# Mutating a nanobody against the plasmid stabilization protein ParE

The target is plasmid stabilization system protein ParE, from Burkholderiaceae: MGQAKLKLLILEEAQEDTKDLCRYILRSFSAETWKQTSAELAVTFGNIRQFPQSGYVPAELSDFGCLNFREALSGRNRAIYGVCDDAIYIHFVTDTRRDLRTLLQKRLLRSRW

The starting nanobody, numbered sequentially along its chain, is: QVQLVETGGGLVQAGGSLRLSCAASGSISSINTMGWFRQAPGKEREFVATINTIFGNTYYADSVKGRFTISRDNGKNMVYLQMHSLKPEDTAIYYCAASLEFETFGAEDYDYWGQGTQVTVSS

Co-folded model of the target and the binder:
């Protein structure tokens, strides 16, 4: 049998996260900074596809009792993902200093979207 | 399955410009890289340009750098190759390709291929 990597799907809210990050970096830093950041994210997402079990549970979600998510670091940012039904789902792309508990609560309030 | 359809090929004089388009359809949510390859008669298929469909990172073969620009639209799964300053050496069949990988330059890492569109540059 051939070796198969899981498909990686970037959820709509995570896609919006990346657009928000791009706008923030272009406004507050530079196009060169965005070029570097996006290249790092691309490498990180490739590593997630290759080794989906290599991430670890974010500390603030471990305290909350959410053990389904894993994180992978990408410079100052992180991707929060889960493995479900033979696919990898990217849920968040955010600065490592942002509190995931707060972000998750905000998304639950917006789940009616 | 993913289907890729190239359009925009044709005959153009040296020094001219041409824009190729590639429309992706089917199960495209997992496609993370799209690119262009080309093959001249009697030669191996060669890398031309690639773009990450999520982050927009672009890469070019040295032979086309500064003359070709790869881009994508925001609302559709369309990838474009804008070609300027065309040379007779650019004559080839141009293929659109798509990959589940986030960065790749080798044809072997591309999972889906279009049928190709002919570009002919006359001297």
């Amino acid at each position: 049998m051939g070796q198969a990597k899981l498909k990686l799907l970037i959820l709509e809210e995570a896609q919006e996260d990346t657009k928000d990050l791009c706008r923030y970096i272009l406004r507050s830093f530079s196009a060169e900074t965005w070029k570097q950041t996006s290249a790092e994210l691309a490498v990180t997402f490739g590593n997630i596809r290759q080794f989906p079990q290599s991430g670890y549970v974010p500390a603030e979600l471990s305290d909350f009792g959410c053990l389904n998510f894993r994180e992978a670091l990408s410079g100052r940012n992180r991707a929060i993902y889960g493995v479900c039904d033979d696919a990898i789902y990217i849920h968040f792309v955010t600065d490592t200093r942002r509190d995931l508990r707060t972000l998750l609560q905000k998304r639950l309030l917006r789940s009616r979207w | 399955q993913v289907q890729l359809v190239e359009t925009g090929g044709g005959l153009v004089q040296a020094g001219g410009s041409l824009r190729l388009s590639c429309a992706a359809s089917g199960s495209i949510s997992s496609i993370n890289t799209m690119g262009w390859f080309r093959q001249a008669p009697g030669k191996e298929r060669e890398f031309v340009a690639t773009i990450n469909t999520i982050f927009g990172n672009t890469y070019y073969a040295d032979s086309v750098k500064g003359r070709f620009t790869i881009s994508r639209d925001n609302g559709k799964n369309m990838v474009y190759l804008q070609m300027h300053s065309l040379k007779p050496e650019d004559t080839a069949i141009y293929y659109c390709a798509a990959s589940l990988e986030f960065e790749t330059f080798g044809a072997e890492d591309y999972d889906y291929w279009g049928q190709g569109t002919q570009v002919t540059v006359s001297s």

All structures and binding changes described here are computational predictions, not experimental observations.

## Step 1: Position 100

The first mutation takes the nanobody's leucine 100 to glycine. This CDR3 leucine rests against the target's Arg49 and hydrogen-bonds to it through the backbone.

The variant ranks worse and is set aside. The model cannot place it reliably, perhaps because glycine makes the loop too flexible.

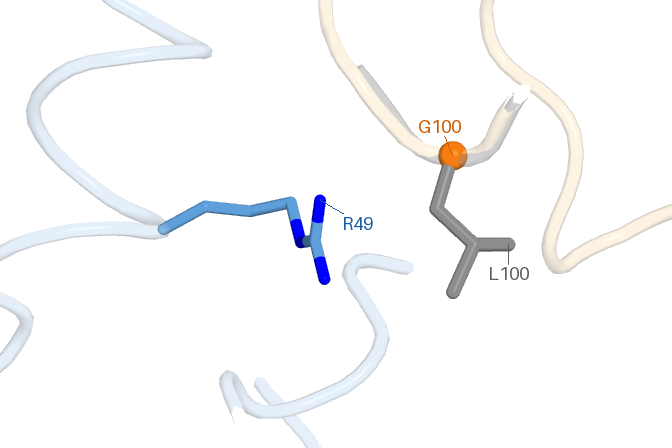
Leucine 100 to glycine, overlaid on the earlier pose near Arg49, with the old side chain gray, the new one orange and target residues blue. Only one of the repeated predictions is pictured each time, with dashes for its possible hydrogen bonds; the discussion ignores those that don't recur across predictions.

## Step 2: Positions 52 and 101

Two mutations come together: asparagine 52 to aspartate in CDR2, and glutamate 101 to aspartate in CDR3. Asn52 only grazes the target's Ala42, while Glu101 forms salt bridges with its Lys5 and Arg49.

The pair brings a predicted gain and becomes the running best. In a shifted pose, Asp52 has no stable contact. Asp101 gives up Lys5 but keeps Arg49, lies against Lys7 and hydrogen-bonds to the backbone of Leu8.

Elsewhere, the nanobody's Ser29 and Ile54 reach the target's Gln15 and its Asn32 meets Ile10, while Ser30 loses Lys7 and Asn57 loses Ser38. The shorter acid may draw CDR3 closer to the target's strand, but neither mutation can be credited alone.

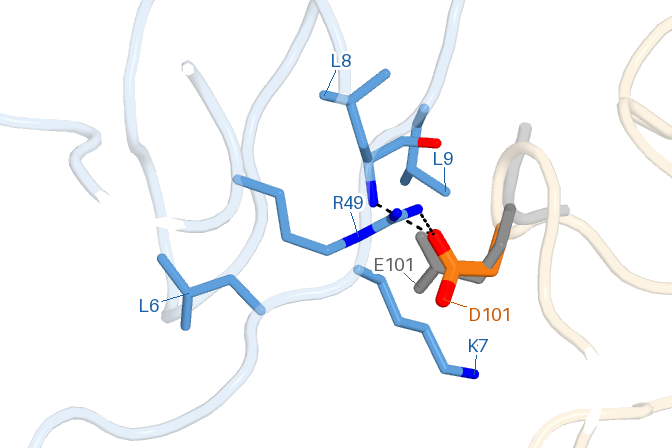
Glutamate 101 to aspartate near Lys7, Leu8 and Arg49, with the old binder overlaid on the new pose.

## Step 3: Position 55

Next comes phenylalanine 55 to serine. This CDR2 ring sits against the target's helices at Thr18, Trp34, Ser38, Leu41, Ala42 and Phe45.

The design is far less likely to bind, by the model, and its placement is uncertain. A small polar side chain probably leaves this largely hydrophobic patch uncovered.

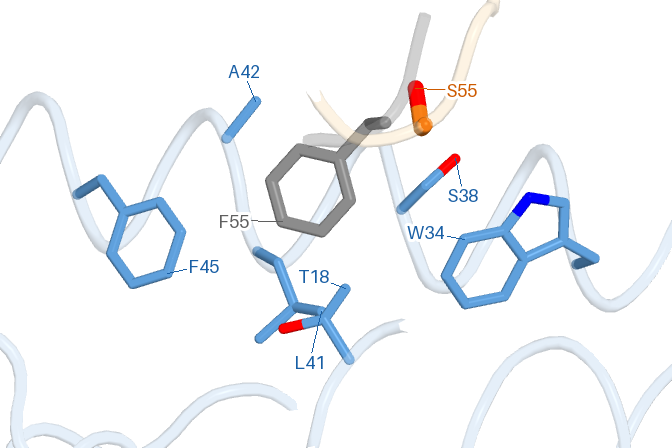
Phenylalanine 55 to serine, with the target's Trp34, Leu41 and Phe45.

## Step 4: Positions 102 and 103

This step changes phenylalanine 102 to arginine and glutamate 103 to aspartate, both in CDR3. The Phe102 ring touches the target's Leu8, Ile10, Ala42 and Phe45, and its backbone hydrogen-bonds to Arg49 and the Leu8 backbone. Glu103 only brushes Ala42 and Arg49.

The predicted loss is large, and no dependable pose emerges. Arginine plausibly suits neither the nonpolar site nor the nearby Arg49, though the two mutations are not separated.

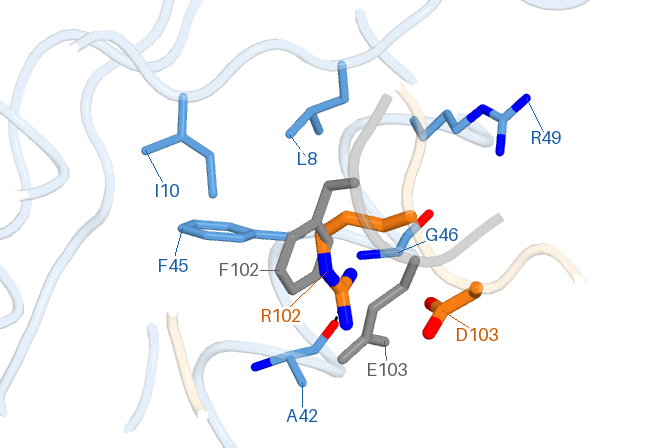
Phenylalanine 102 to arginine and glutamate 103 to aspartate, near Leu8, Phe45 and Arg49.

## Step 5: Position 55

The mutation is phenylalanine 55 to tryptophan, on the helical patch around the target's Trp34, Leu41 and Phe45.

It is predicted to be harmless, ranking about level, and the running best keeps phenylalanine. Trp55 covers most of the patch, losing Ala42 but adding a hydrogen bond to Thr18. The pose shifts: the nanobody's Ser30 and Asn57 regain their starting contacts, while Ser29, Asn32 and Ile54 let go of Gln15, Ile10 and Thr18, respectively. These trades may roughly cancel.

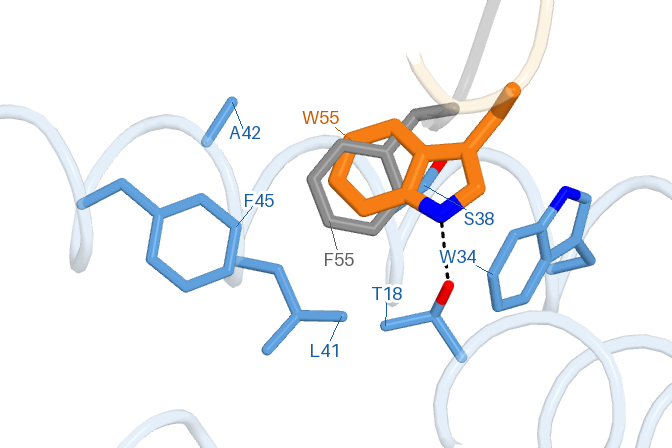
Phenylalanine 55 to tryptophan, with Thr18, Trp34, Leu41 and Phe45.

## Step 6: Position 102

Here the mutation is phenylalanine 102 to valine, replacing the ring that lies between the target's strand (Leu8, Ile10) and helix (Ala42, Phe45).

The variant ranks far worse and has no trustworthy placement. Valine is hydrophobic, but probably too short to span this site.

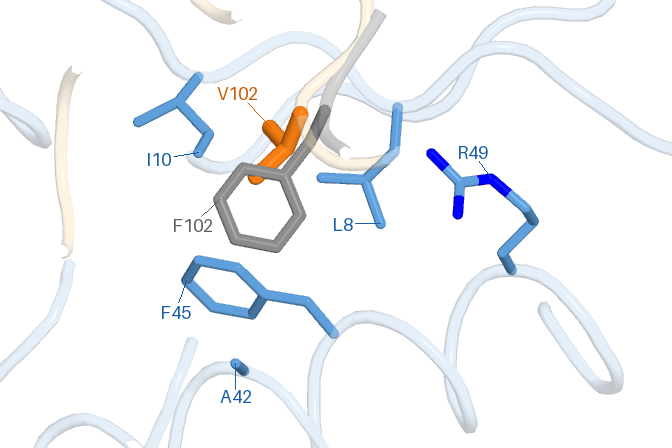
Phenylalanine 102 to valine, overlaid on the earlier pose among Leu8, Ile10, Ala42 and Phe45.

## Step 7: Positions 32 and 102

This step pairs asparagine 32 to aspartate with phenylalanine 102 to leucine. Asn32, in CDR1, leans on the target's Ile10, which Phe102 also touches.

Together they are predicted to be very harmful, and the pose is unresolved. A charge beside Ile10 and the missing ring could each contribute.

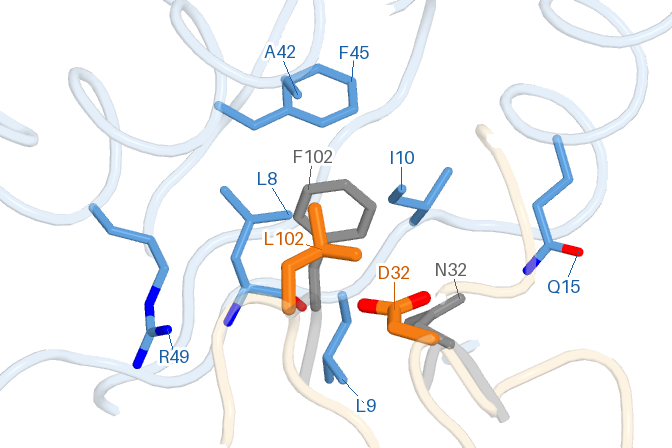
Asparagine 32 to aspartate and phenylalanine 102 to leucine, near Leu8, Ile10 and Phe45.

## Step 8: Position 32

A single mutation, asparagine 32 to phenylalanine, alters the CDR1 side chain that rests on the target's Ile10.

A large predicted loss follows, with no reliable pose. Although Ile10 is hydrophobic, there may be too little room beside it for another ring.

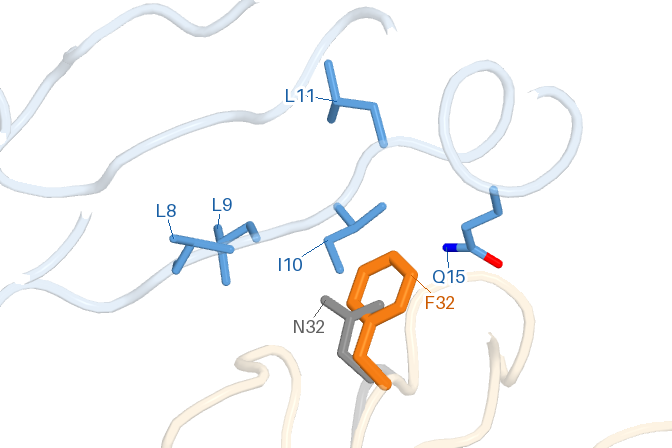
Asparagine 32 to phenylalanine, overlaid on the earlier pose near Ile10 and Gln15.

## Step 9: Positions 55 and 101

The mutations are phenylalanine 55 to isoleucine and aspartate 101 to histidine. Phe55 covers the target's helical patch, while Asp101 contacts Lys7, the Leu8 backbone and Arg49.

By the model, this variant is much less likely to bind, and its position is unclear. It lacks both the broad ring and the negative charge facing Arg49, and either could be responsible.

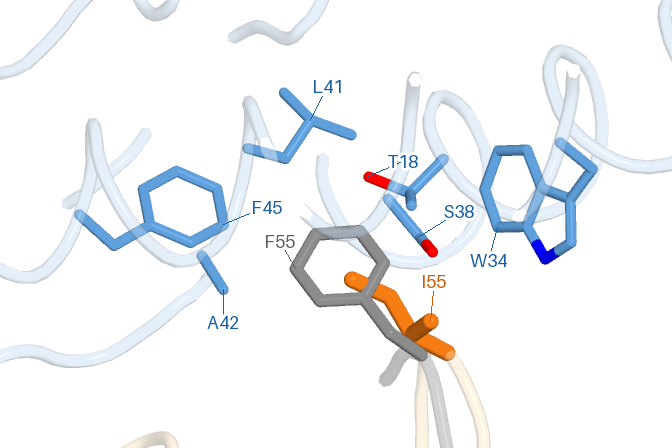
Phenylalanine 55 to isoleucine, with Trp34, Leu41 and Phe45.

## Step 10: Positions 102 and 111

This step combines phenylalanine 102 to leucine with aspartate 111 to glutamate. Phe102 spans the target's strand and helix, and Asp111, also in CDR3, forms a salt bridge with Lys7.

The combination ranks worse. In a shifted pose, Leu102 retains only Ala42 and Phe45, and Glu111 finds no lasting partner. The nanobody loses contacts with Gln15 and Ile10, while its Asn32, Asn57 and Glu103 pick up the Leu8 backbone, Ser38 and Ala42, respectively. These apparently fall short of replacing what is lost.

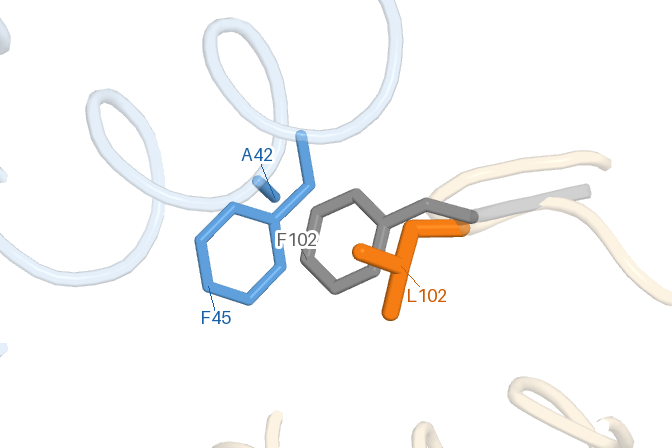
Phenylalanine 102 to leucine beside Ala42 and Phe45, with the old binder overlaid on the new pose.

## Step 11: Position 100

The mutation is leucine 100 to lysine. In the running best, this leucine only skims the target's Leu8 and Leu9.

The change is predicted to be helpful and joins the running best. Lys100 touches those residues just as lightly, so its own contacts do not explain the gain. The effect may be indirect, since the nanobody's Asn32 adds a hydrogen bond to the Ile10 backbone.

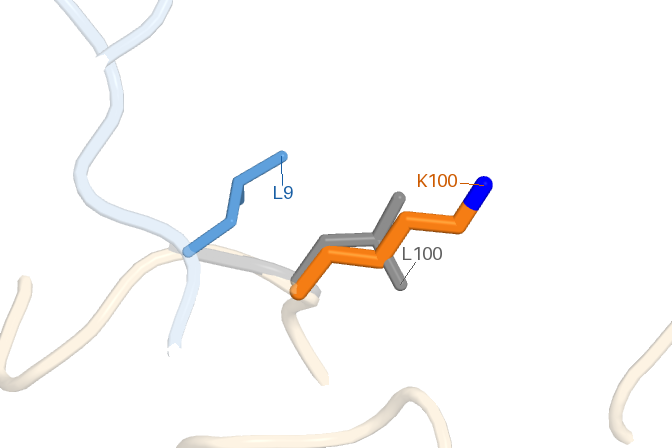
Leucine 100 to lysine, beside the target's Leu9.

## Step 12: Position 102

Phenylalanine 102 to valine is now tried with Lys100 present. The ring still contacts the target's Leu8, Ile10, Ala42 and Phe45.

Again the design ranks far worse and cannot be placed with confidence. The nearby lysine evidently does not make up for so small a side chain.

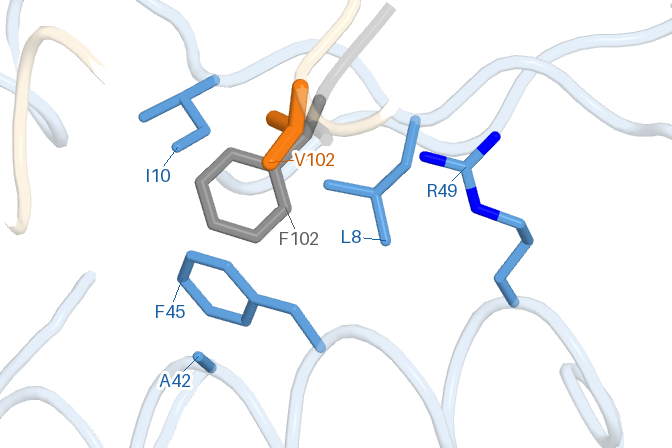
Phenylalanine 102 to valine, with Leu8, Ile10, Ala42 and Phe45.

## Step 13: Position 57

In CDR2, the mutation is asparagine 57 to histidine. Asn57 makes only glancing contact with the target's Ser38 and Ala42.

The variant ranks better and becomes the running best. His57 lies against Ser38 and hydrogen-bonds to it. Its polar ring probably reaches the serine hydroxyl more readily than asparagine does in this pose.

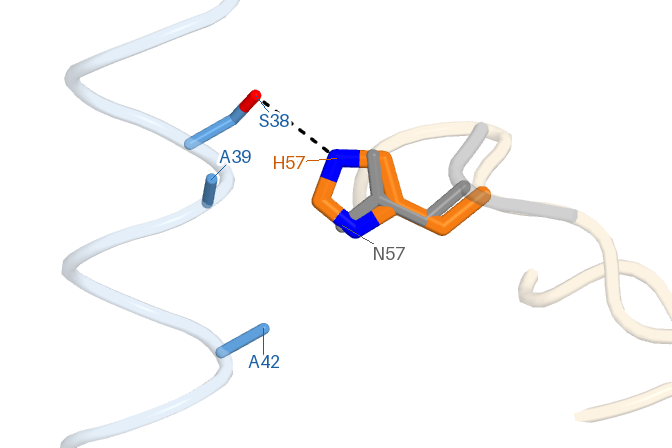
Asparagine 57 to histidine, near Ser38, Ala39 and Ala42.

## Step 14: Positions 102 and 104

Two CDR3 mutations are made, phenylalanine 102 to aspartate and threonine 104 to tryptophan. Phe102 occupies its hydrophobic site, and Thr104 hydrogen-bonds to the target's Lys5.

The result is a large predicted loss, without a credible pose. Burying a charge against Leu8 and Phe45 is probably costly, and removing the threonine hydroxyl may add to that.

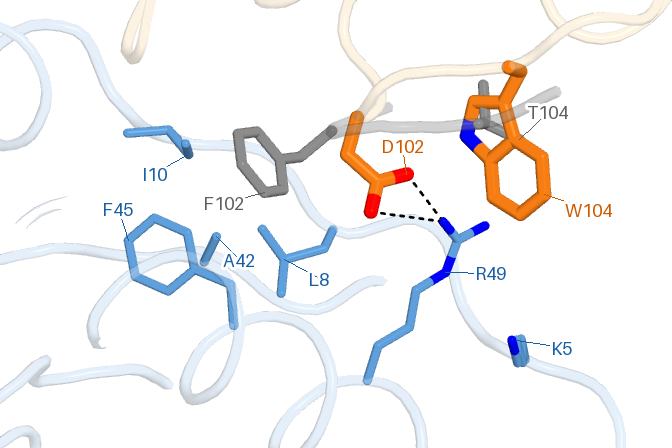
Phenylalanine 102 to aspartate and threonine 104 to tryptophan, near Lys5, Leu8 and Phe45.

## Step 15: Position 102

This time phenylalanine 102 to leucine is tried alone, at the site formed by the target's Leu8, Ile10, Ala42 and Phe45.

It is predicted to be very harmful. Yet Leu102 keeps the backbone hydrogen bonds and loses only Ala42. The nanobody's Asn32 trades its bond to the Ile10 backbone for one to Gln15, and Lys100 settles against Leu9. These modest changes do not explain so large a drop, though leucine may fill the site less snugly than a flat ring.

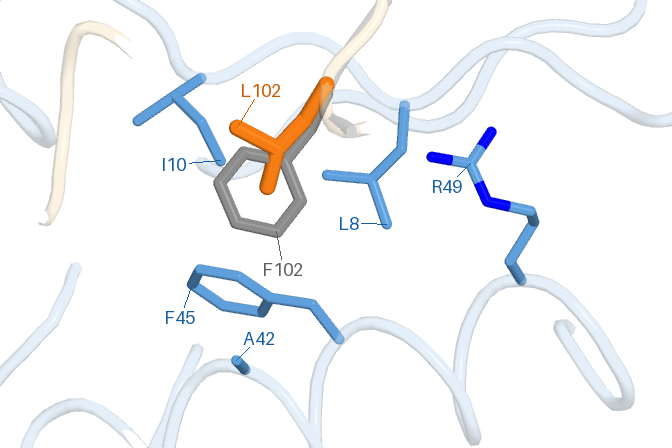
Phenylalanine 102 to leucine, with Leu8, Ile10, Ala42 and Phe45.

## Step 16: Position 55

The mutation phenylalanine 55 to tyrosine adds a hydroxyl to the ring covering the target's helical patch.

The design is less likely to bind, by the model. Tyr55 keeps every contact except Ala42, but tryptophan gives that one up without a net loss. The difference may be that tyrosine brings a polar group into the patch without gaining a hydrogen bond.

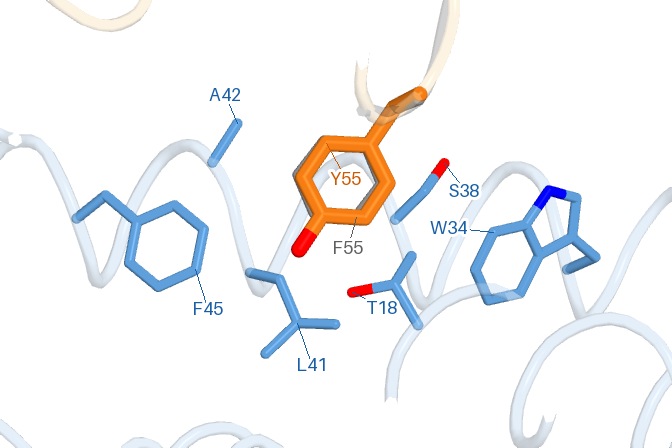
Phenylalanine 55 to tyrosine, with Thr18, Trp34, Leu41 and Phe45.

## What the predictions favor against ParE

The best design comes from step 13 and ranks far better than the start, with a confidently predicted interface. It carries asparagine 52 to aspartate, asparagine 57 to histidine, leucine 100 to lysine and glutamate 101 to aspartate.

Its sequence is: QVQLVETGGGLVQAGGSLRLSCAASGSISSINTMGWFRQAPGKEREFVATIDTIFGHTYYADSVKGRFTISRDNGKNMVYLQMHSLKPEDTAIYYCAASKDFETFGAEDYDYWGQGTQVTVSS

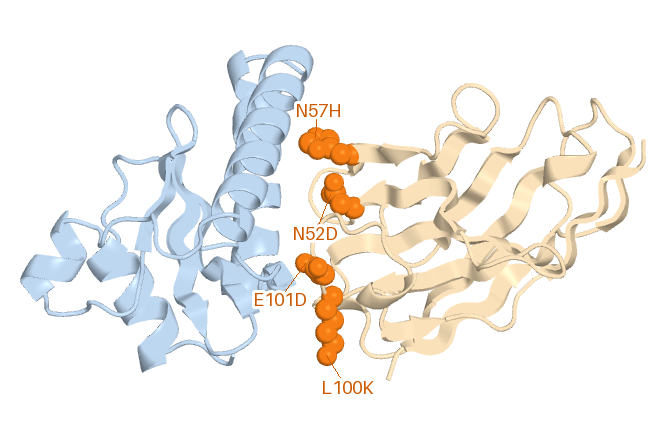
The final complex, with the target pale blue, the nanobody pale orange and the side chains that differ from the start as orange spheres.

The predictions favor two aromatic anchors on the nanobody. Position 102 wants phenylalanine between the target's Leu8, Ile10, Ala42 and Phe45, and every variant that replaces it ranks worse. Position 55 wants phenylalanine or tryptophan against Trp34, Leu41 and Phe45, with Ile54 covering Ile10, Gln15 and Thr18 nearby.

Around these anchors, the modelled interface meets the target's positive charges with acids: Asp101 with Arg49, Asp109 with Lys5 and Asp111 with Lys7. Hydrogen bonds link the nanobody's His57 to Ser38, Asn32 to the Ile10 backbone, Thr104 to Lys5, and both the Ser29 backbone and framework Lys76 to Gln15. Lysine is favored at 100 despite little direct contact.

The model argues against smaller or charged side chains at 102, serine or tyrosine at 55, a bulky ring at 32 and glycine at 100.